# A nanobody against the basic face of an MH1 domain

A site rich in arginine, lysine and histidine poses a problem of solvation: a binder has to replace the water around these polar groups while also fitting the nonpolar surface beside them. Here that site belongs to an MH1 domain-containing protein from Euteleostomi, and the binder is a nanobody. Every structure and every verdict on binding comes from computation, not measurement.

Target sequence: LRNMSSILPFTPPVVKRLLGWKKSQNGQEEKWCEKAVKSLVKKLKKTGQLDELEKAITTQNCNTKCVTIPRSLDGRLQVSHRKGLPHVIYCRLWRWPDLHSHHELRAIETCEYAFNLKKDEVCVNPYHYQRVETHSVHNKLLQKHTLYCSIFKLGFRVCALIRL

Starting nanobody: EVQLLESGGGLVQPGGSLRLSCAASGRTFSDYIMAWFRQAPGKERELVSEIDPRGNTDYADSVKGRFTISRDNSKNTLYLQMNSLKPEDTAVYYCNANNPFPPDGGDYWGQGTLVTVSS

Predicted complex (target, then binder):
Amino acid sequence: LRNMSSILPFTPPVVKRLLGWKKSQNGQEEKWCEKAVKSLVKKLKKTGQLDELEKAITTQNCNTKCVTIPRSLDGRLQVSHRKGLPHVIYCRLWRWPDLHSHHELRAIETCEYAFNLKKDEVCVNPYHYQRVETHSVHNKLLQKHTLYCSIFKLGFRVCALIRL
Amino acid sequence: EVQLLESGGGLVQPGGSLRLSCAASGRTFSDYIMAWFRQAPGKERELVSEIDPRGNTDYADSVKGRFTISRDNSKNTLYLQMNSLKPEDTAVYYCNANNPFPPDGGDYWGQGTLVTVSS
């Protein structure tokens, strides 16, 4: 029998902590999520931004700095064999597992590297984005109510004051 | 076997119209972001338009007001209505279906259809 400790991949402690905060629900592929977090951690160690990401996620606080990665030509980030918009990937991972596209996200006004600004870097701080409804006039009223409920459920007092 | 097959390309005079179609087979793409990209000779491929599962759309600035993307999930088909065509719109147009998320994630491309706008 092979030694299990010599076969199993080592997961750095910071990656384990960040994965512990994921909002994954019904059996999403754990290995792909691990690769997405590992990829981000590797990039942010090089730029000294990893502590800020962990602060944002653990405090759930939008009054944190931008956490940025280089923007690709088409704006997409490849993780393993899949491509997606980086802010959508990490917002889905840590905030909204049922997030479908960037049309459901709006950056807070203080985010200097928001995806829609098309700078050479893109902010992937999940607390620099808020979830919005985009389909109808009726959705504007529901969106306001949804934001209020999120404030009371999640305690995002600072973000709510900025939006209200 | 998953396939995206574009059709509707051809030669058209400036100011004319074309409608591109992309028929998808081998799986349903209702949860995918569908997109049209184009690549002119000697240029990098660029996004023309995209439409998400809920029907929200984006357009490149160069085509806004002239092109309309739509999808029919019951037919697993993507469309691009191209009006007021210009010589600058000449390119191979590619259909793309993208969903990065498990379990049914993927990034699929068609082989392209040529659009030539020439006086």

Numbering runs sequentially along each chain and follows no antibody scheme. Substitutions are always in the binder, and each trial is compared with the parent sequence, meaning the best design so far.

## CDR2 and the neighbouring loops

Trial 1 is D58F. In CDR2, D58 hydrogen-bonds to target H102 and H103. The substitution is predicted to leave the nanobody far less able to bind. No reliable pose emerges, but phenylalanine cannot make those hydrogen bonds, and its ring may crowd the histidines.

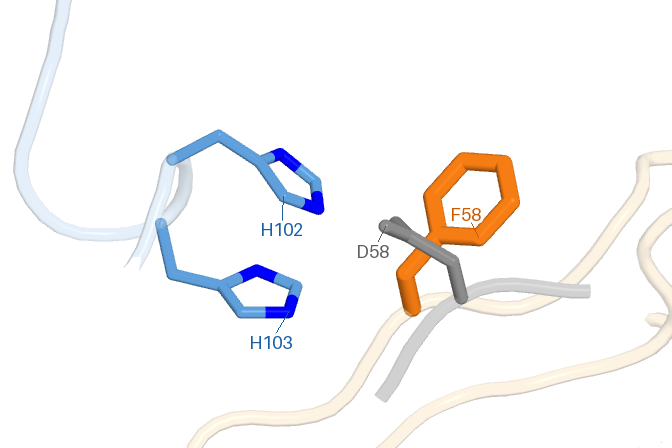
D58F beside target H102 and H103, with the old side chain gray, the new one orange and target residues blue. The close-ups each come from a single predicted structure, whose polar contacts are dashed; the text goes by what most predictions agree on, which may be fewer bonds.

Trial 2 is I33E/R54K. I33 in CDR1 grazes target H100 and S101, while R54 in CDR2 has a backbone hydrogen bond with target H135. Against the parent sequence, predicted binding is judged about equivalent, and the pair is not kept. E33 only brushes target R76, and K54 sits loosely by target T134, H135 and S136. Binder D58 loses both histidine bonds while binder E50 gains one to target H103, so one carboxylate may be covering for another.

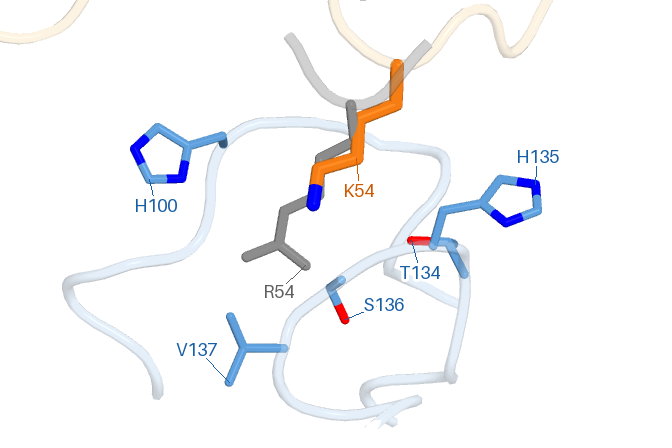
R54K with target H100, T134, H135, S136 and V137.

Trial 3 is D31S/P103R. D31 in CDR1 has no lasting contact, and P103 in CDR3 lightly touches target R82. Predicted binding moves sharply downward. The complex has no dependable pose, and the sparse original contacts do not explain the loss. Proline may help shape the loop, or arginine may be unwelcome near target R82, but the two substitutions cannot be separated.

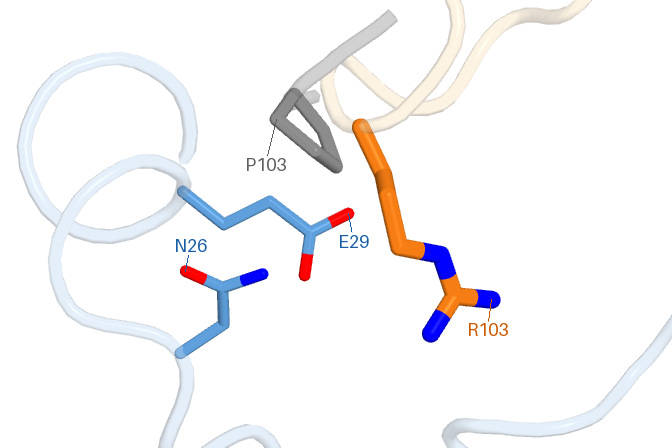
P103R with target N26 and E29.

Trial 4 is N56S/P100D. N56 in CDR2 rests against target H103 and hydrogen-bonds to target T134, while P100 in CDR3 lies on target K83 and G84. With both in place, the modelled nanobody plausibly binds far worse. Its placement becomes uncertain. Serine may be too short to keep the asparagine's contacts, and aspartate may be costly to bury where a proline ring fits.

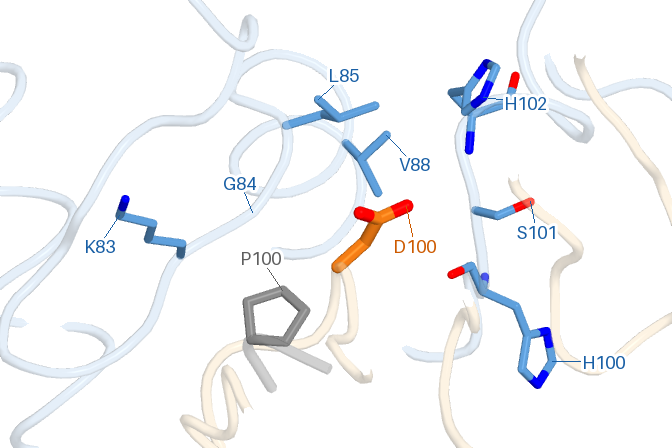
P100D laid onto the parent pose, with target residues including K83, G84 and L85.

Trial 5 is P53R/P102V. P53 in CDR2 makes no steady contact, whereas P102 in CDR3 nestles against target E29, W32 and R82. By prediction, binding should strengthen, and the variant becomes the parent sequence. R53 lies against target H100 and hydrogen-bonds to it. V102 only skims target R82, which binder P100 now packs against. The arginine's long reach is a likely source of the gain, though this trial does not isolate it.

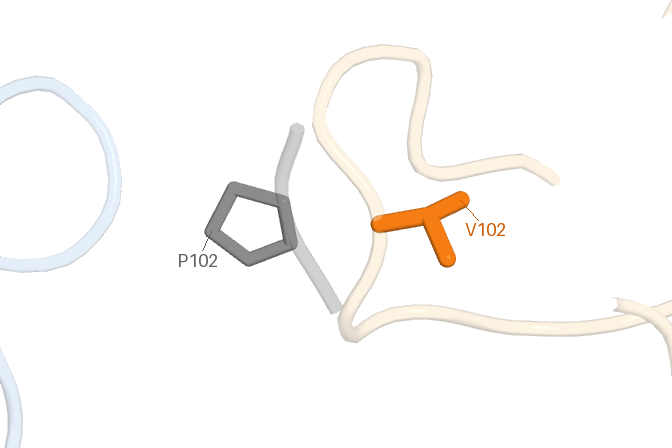
P102V, with the earlier binder laid onto the variant's pose.

## CDR3 around target R82

Trial 6 is V102G, which removes a side chain in only glancing contact with target R82. I'd call it a heavy loss for predicted binding. No convincing pose is found, and so slight a contact hardly accounts for that. Glycine's flexibility may unsettle CDR3 in this particular sequence.

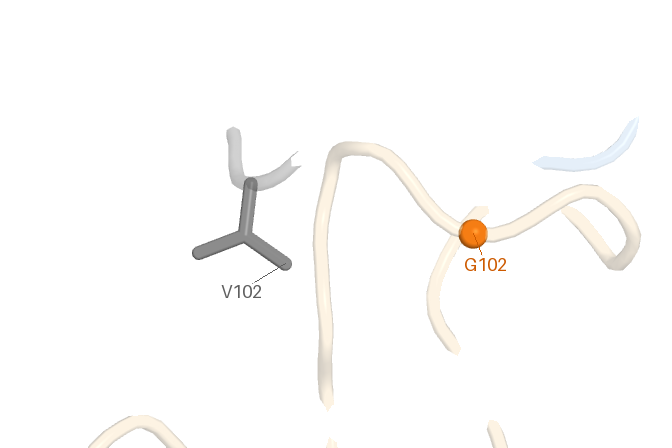
V102G laid onto the parent pose.

Trial 7 is D58N/P100W. D58 bonds to target H102 and H103, while P100 packs against target R82 and K83 and has a backbone hydrogen bond with the former. The pair is expected to leave the nanobody much less able to bind. The model cannot place it reliably. Loss of the negative charge, the bulk of tryptophan, or both could be responsible.

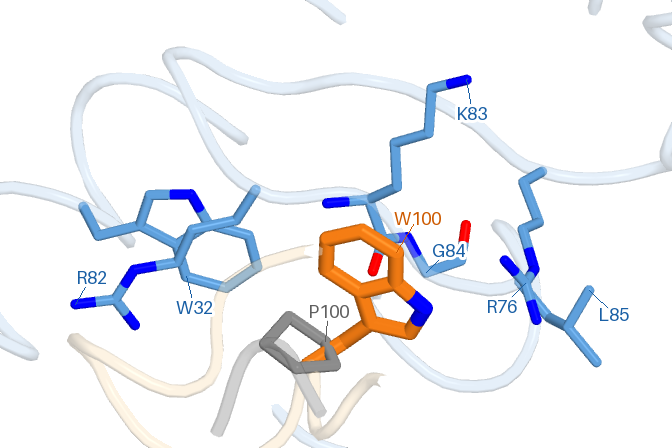
P100W laid onto the parent pose, with target residues including W32, R82, K83 and G84.

Trial 8 is D58Q/V102W. D58 holds the same target histidines, and V102 just reaches target R82. Compared with the parent sequence, computed binding is judged far worse. There is no trustworthy pose to inspect. Glutamine changes both charge and reach, and tryptophan may be too large for this part of CDR3.

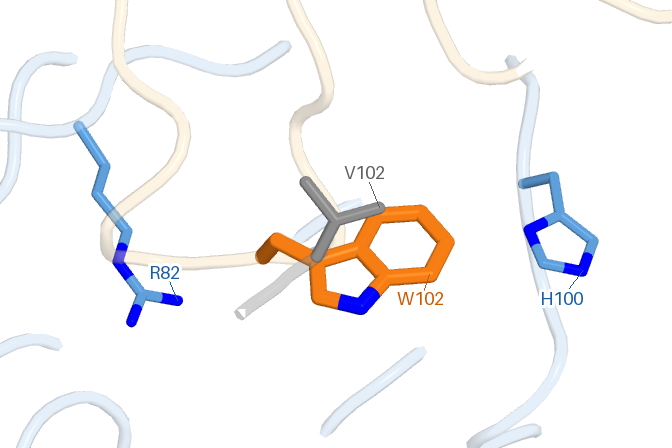
V102W laid onto the parent pose, with target R82 and H100.

Trial 9 is G105Q, at a CDR3 glycine that brushes target R82. The predicted direction for binding is steeply downward. No clear binding geometry survives. Since this substitution stands alone, I infer that a long polar side chain fits poorly here or disturbs the loop.

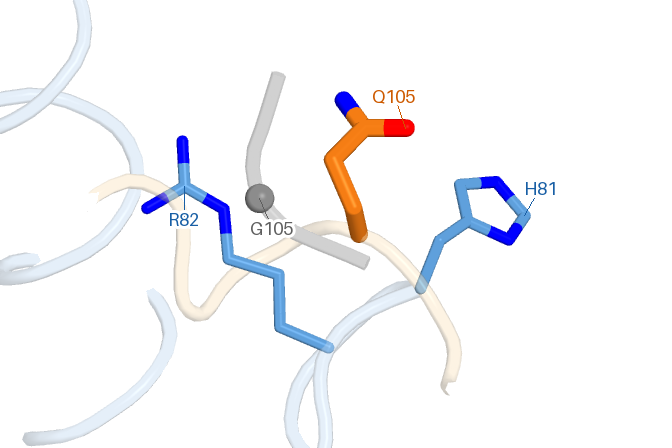
G105Q laid onto the parent pose, with target H81 and R82.

## CDR2 and CDR3 across the site

Trial 10 is R54Y/V102G. In the parent sequence, R54 forms a salt bridge with target E133, and V102 grazes target R82. With this pair, the modelled nanobody plausibly binds better, and both substitutions carry forward. Y54 lies against target S101 and E104, G102 makes backbone hydrogen bonds with target E29 and R82, and binder P100 stops packing against target R82.

This variant differs from that of trial 6 only by R54Y, so tyrosine makes the difference when glycine occupies position 102. Its ring may steady CDR2 enough for a more flexible CDR3 to settle. Whether the glycine itself helps remains open.

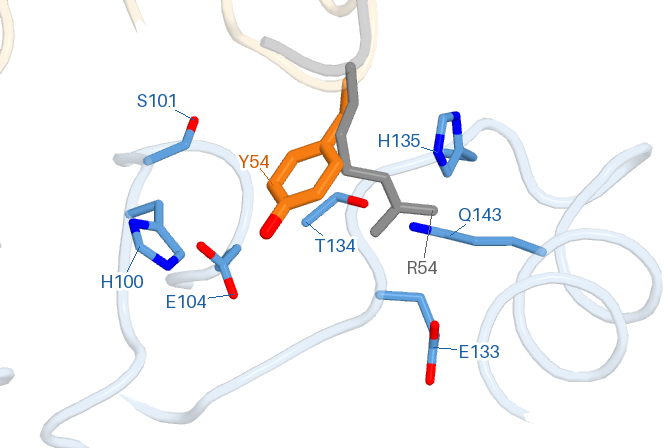
R54Y with target residues including S101, E104, E133 and H135.

Trial 11 is R53Q/D58E. R53 packs and hydrogen-bonds with target H100, and D58 bonds to target H102 and H103. When both are applied, predicted binding should weaken greatly. The pose is unresolved. Glutamine may fall short of target H100, while glutamate keeps the charge but may carry it too far out.

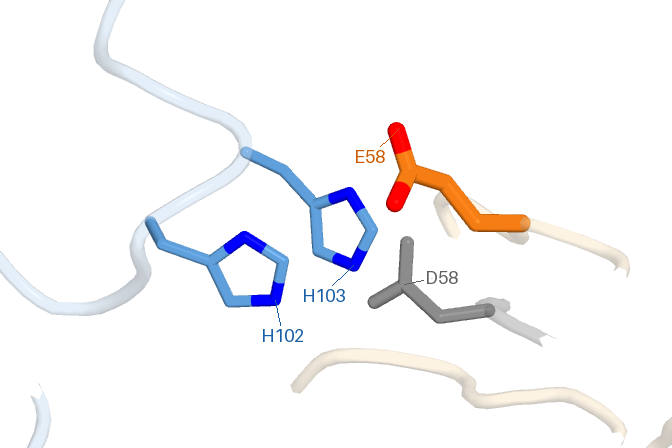
D58E with target H102 and H103.

Trial 12 is D58T/P103R. D58 engages the target's histidine pair, and P103 now lightly touches target Q28 and E29. I'd call this a large setback for predicted binding. No credible arrangement results. Threonine lacks the carboxylate, and arginine removes proline's backbone restraint. P103R also appears in trial 3, which makes it suspect, but it is alone in neither case.

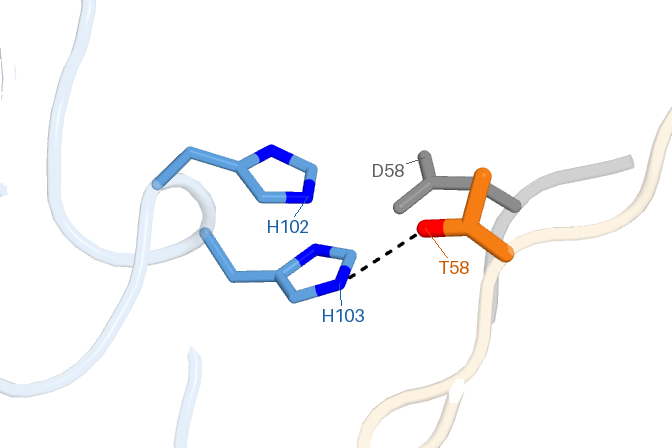
D58T with target H102 and H103.

## CDR3 beside target R76, R82 and K83

Trial 13 is N98M/P103N. N98 leans on target R76 and hydrogen-bonds to the backbone of target K83, while P103 skims target Q28 and E29. The pair is predicted to leave the nanobody far less able to bind. Its position on the target is poorly defined. Methionine cannot reproduce the amide's hydrogen bond, though losing the proline could matter as much.

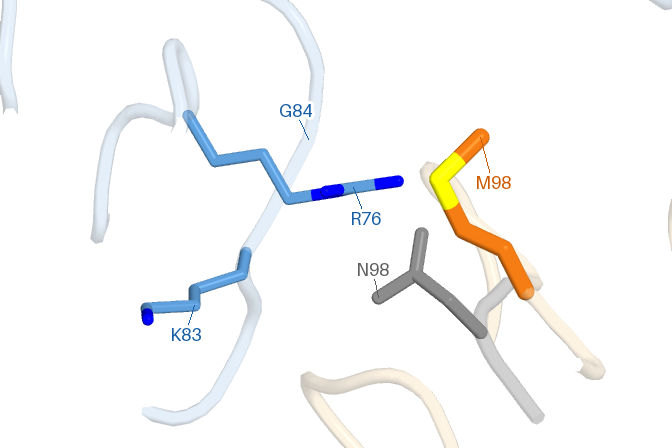
N98M with target R76, K83 and G84.

Trial 14 is G105A, at the glycine in marginal contact with target R82. Set against the parent sequence, its computed binding is judged better, and the substitution is kept. A105 packs against target R82, although binder G102 loses its backbone bond to that residue. A methyl group seems to fill a space that cannot take the glutamine of trial 9, and it may also stiffen the loop.

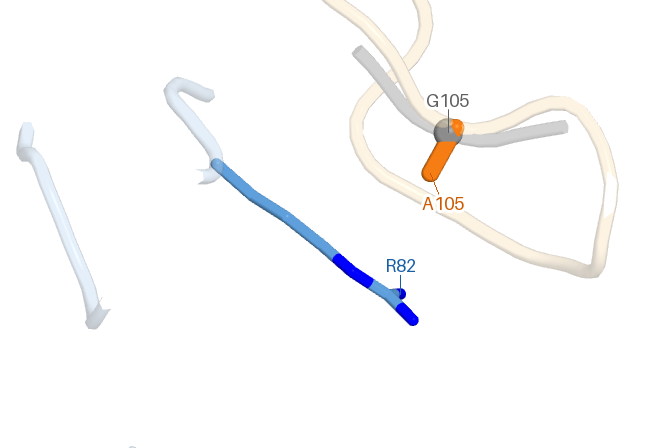
G105A with target R82.

## CDR2 beside target H100 and S101

Trial 15 is Y54H. Y54 now rests against target S101, E104 and H135. The direction of predicted binding is downward, so tyrosine stays. H54 keeps no stable contact, which suggests that a smaller, more polar ring cannot span this patch.

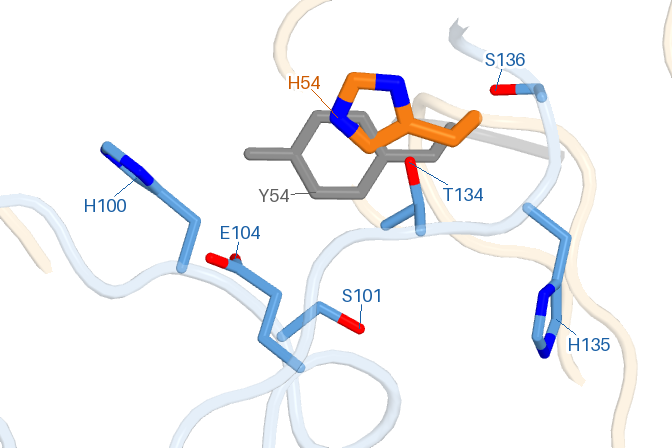
Y54H with target residues including S101, E104 and H135.

Trial 16 is R53P, which restores the starting residue where arginine packs and hydrogen-bonds with target H100. With proline back, the modelled nanobody plausibly binds worse, so arginine stays. P53 has no lasting contact, and binder Y54 also comes away from target S101 and E104. This single substitution shows that position 53 matters in the predictions, probably both through its own contact and by positioning its neighbour.

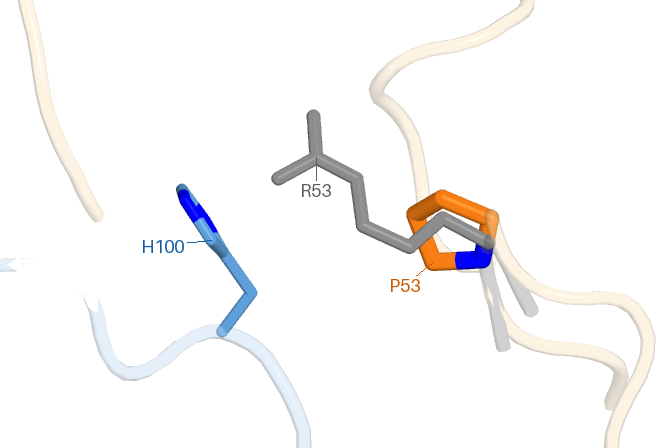
R53P with target H100.

## The whole interface

The best design overall comes from trial 14 and carries P53R/R54Y/P102G/G105A relative to the start. It is predicted to bind far better than the starting nanobody, and its interface is modelled with confidence.

Final nanobody: EVQLLESGGGLVQPGGSLRLSCAASGRTFSDYIMAWFRQAPGKERELVSEIDRYGNTDYADSVKGRFTISRDNSKNTLYLQMNSLKPEDTAVYYCNANNPFGPDAGDYWGQGTLVTVSS

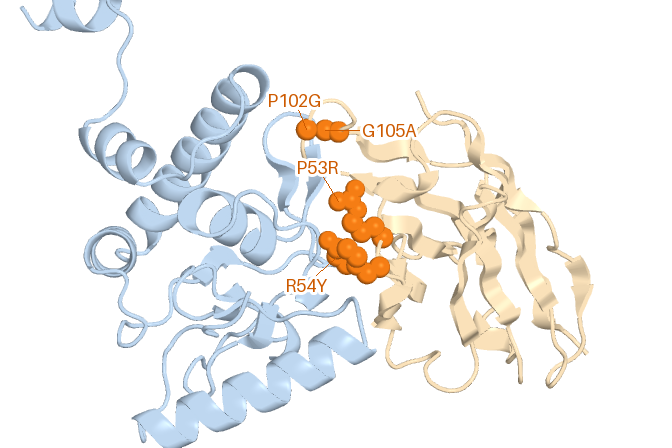
The final complex, with the target pale blue, the binder pale orange and side chains that differ from the start as orange spheres.

In CDR2, the predictions favor a long hydrogen-bonding side chain at position 53, with arginine reaching target H100, and a broad aromatic ring at 54, with tyrosine covering target S101, E104 and H135. Short polar residues complete this face: binder D52 bonds to target S101, N56 rests on target H103, and D58 bonds to target H102 and H103. Aspartate is the safest choice at 58. Every variant replacing it fares far worse, although only phenylalanine is tried alone, and trial 2 suggests that its bonds can be compensated.

In CDR3, binder F101 occupies a largely nonpolar patch formed by target W32, V88, I89 and R92, while binder N96, N98 and D107 meet target R76 through a hydrogen bond, packing and a salt bridge. From the framework, F37 packs against target D74 and R76, E44 touches target L73, and D61 pairs with target K118, which also has the like charge of binder K64 nearby. Of these binder residues only N98 is varied, so the case for the others rests on the modelled structure.

Near target R82, the predictions favor compact residues: proline at 100, alanine at 105, and glycine at 102 when Y54 accompanies it. They argue against glutamine at 105, histidine at 54 and proline at 53. With less certainty, because the evidence comes from paired substitutions, they also discourage aspartate at 100, tryptophan at 100 or 102, and the replacement of binder N98 or P103.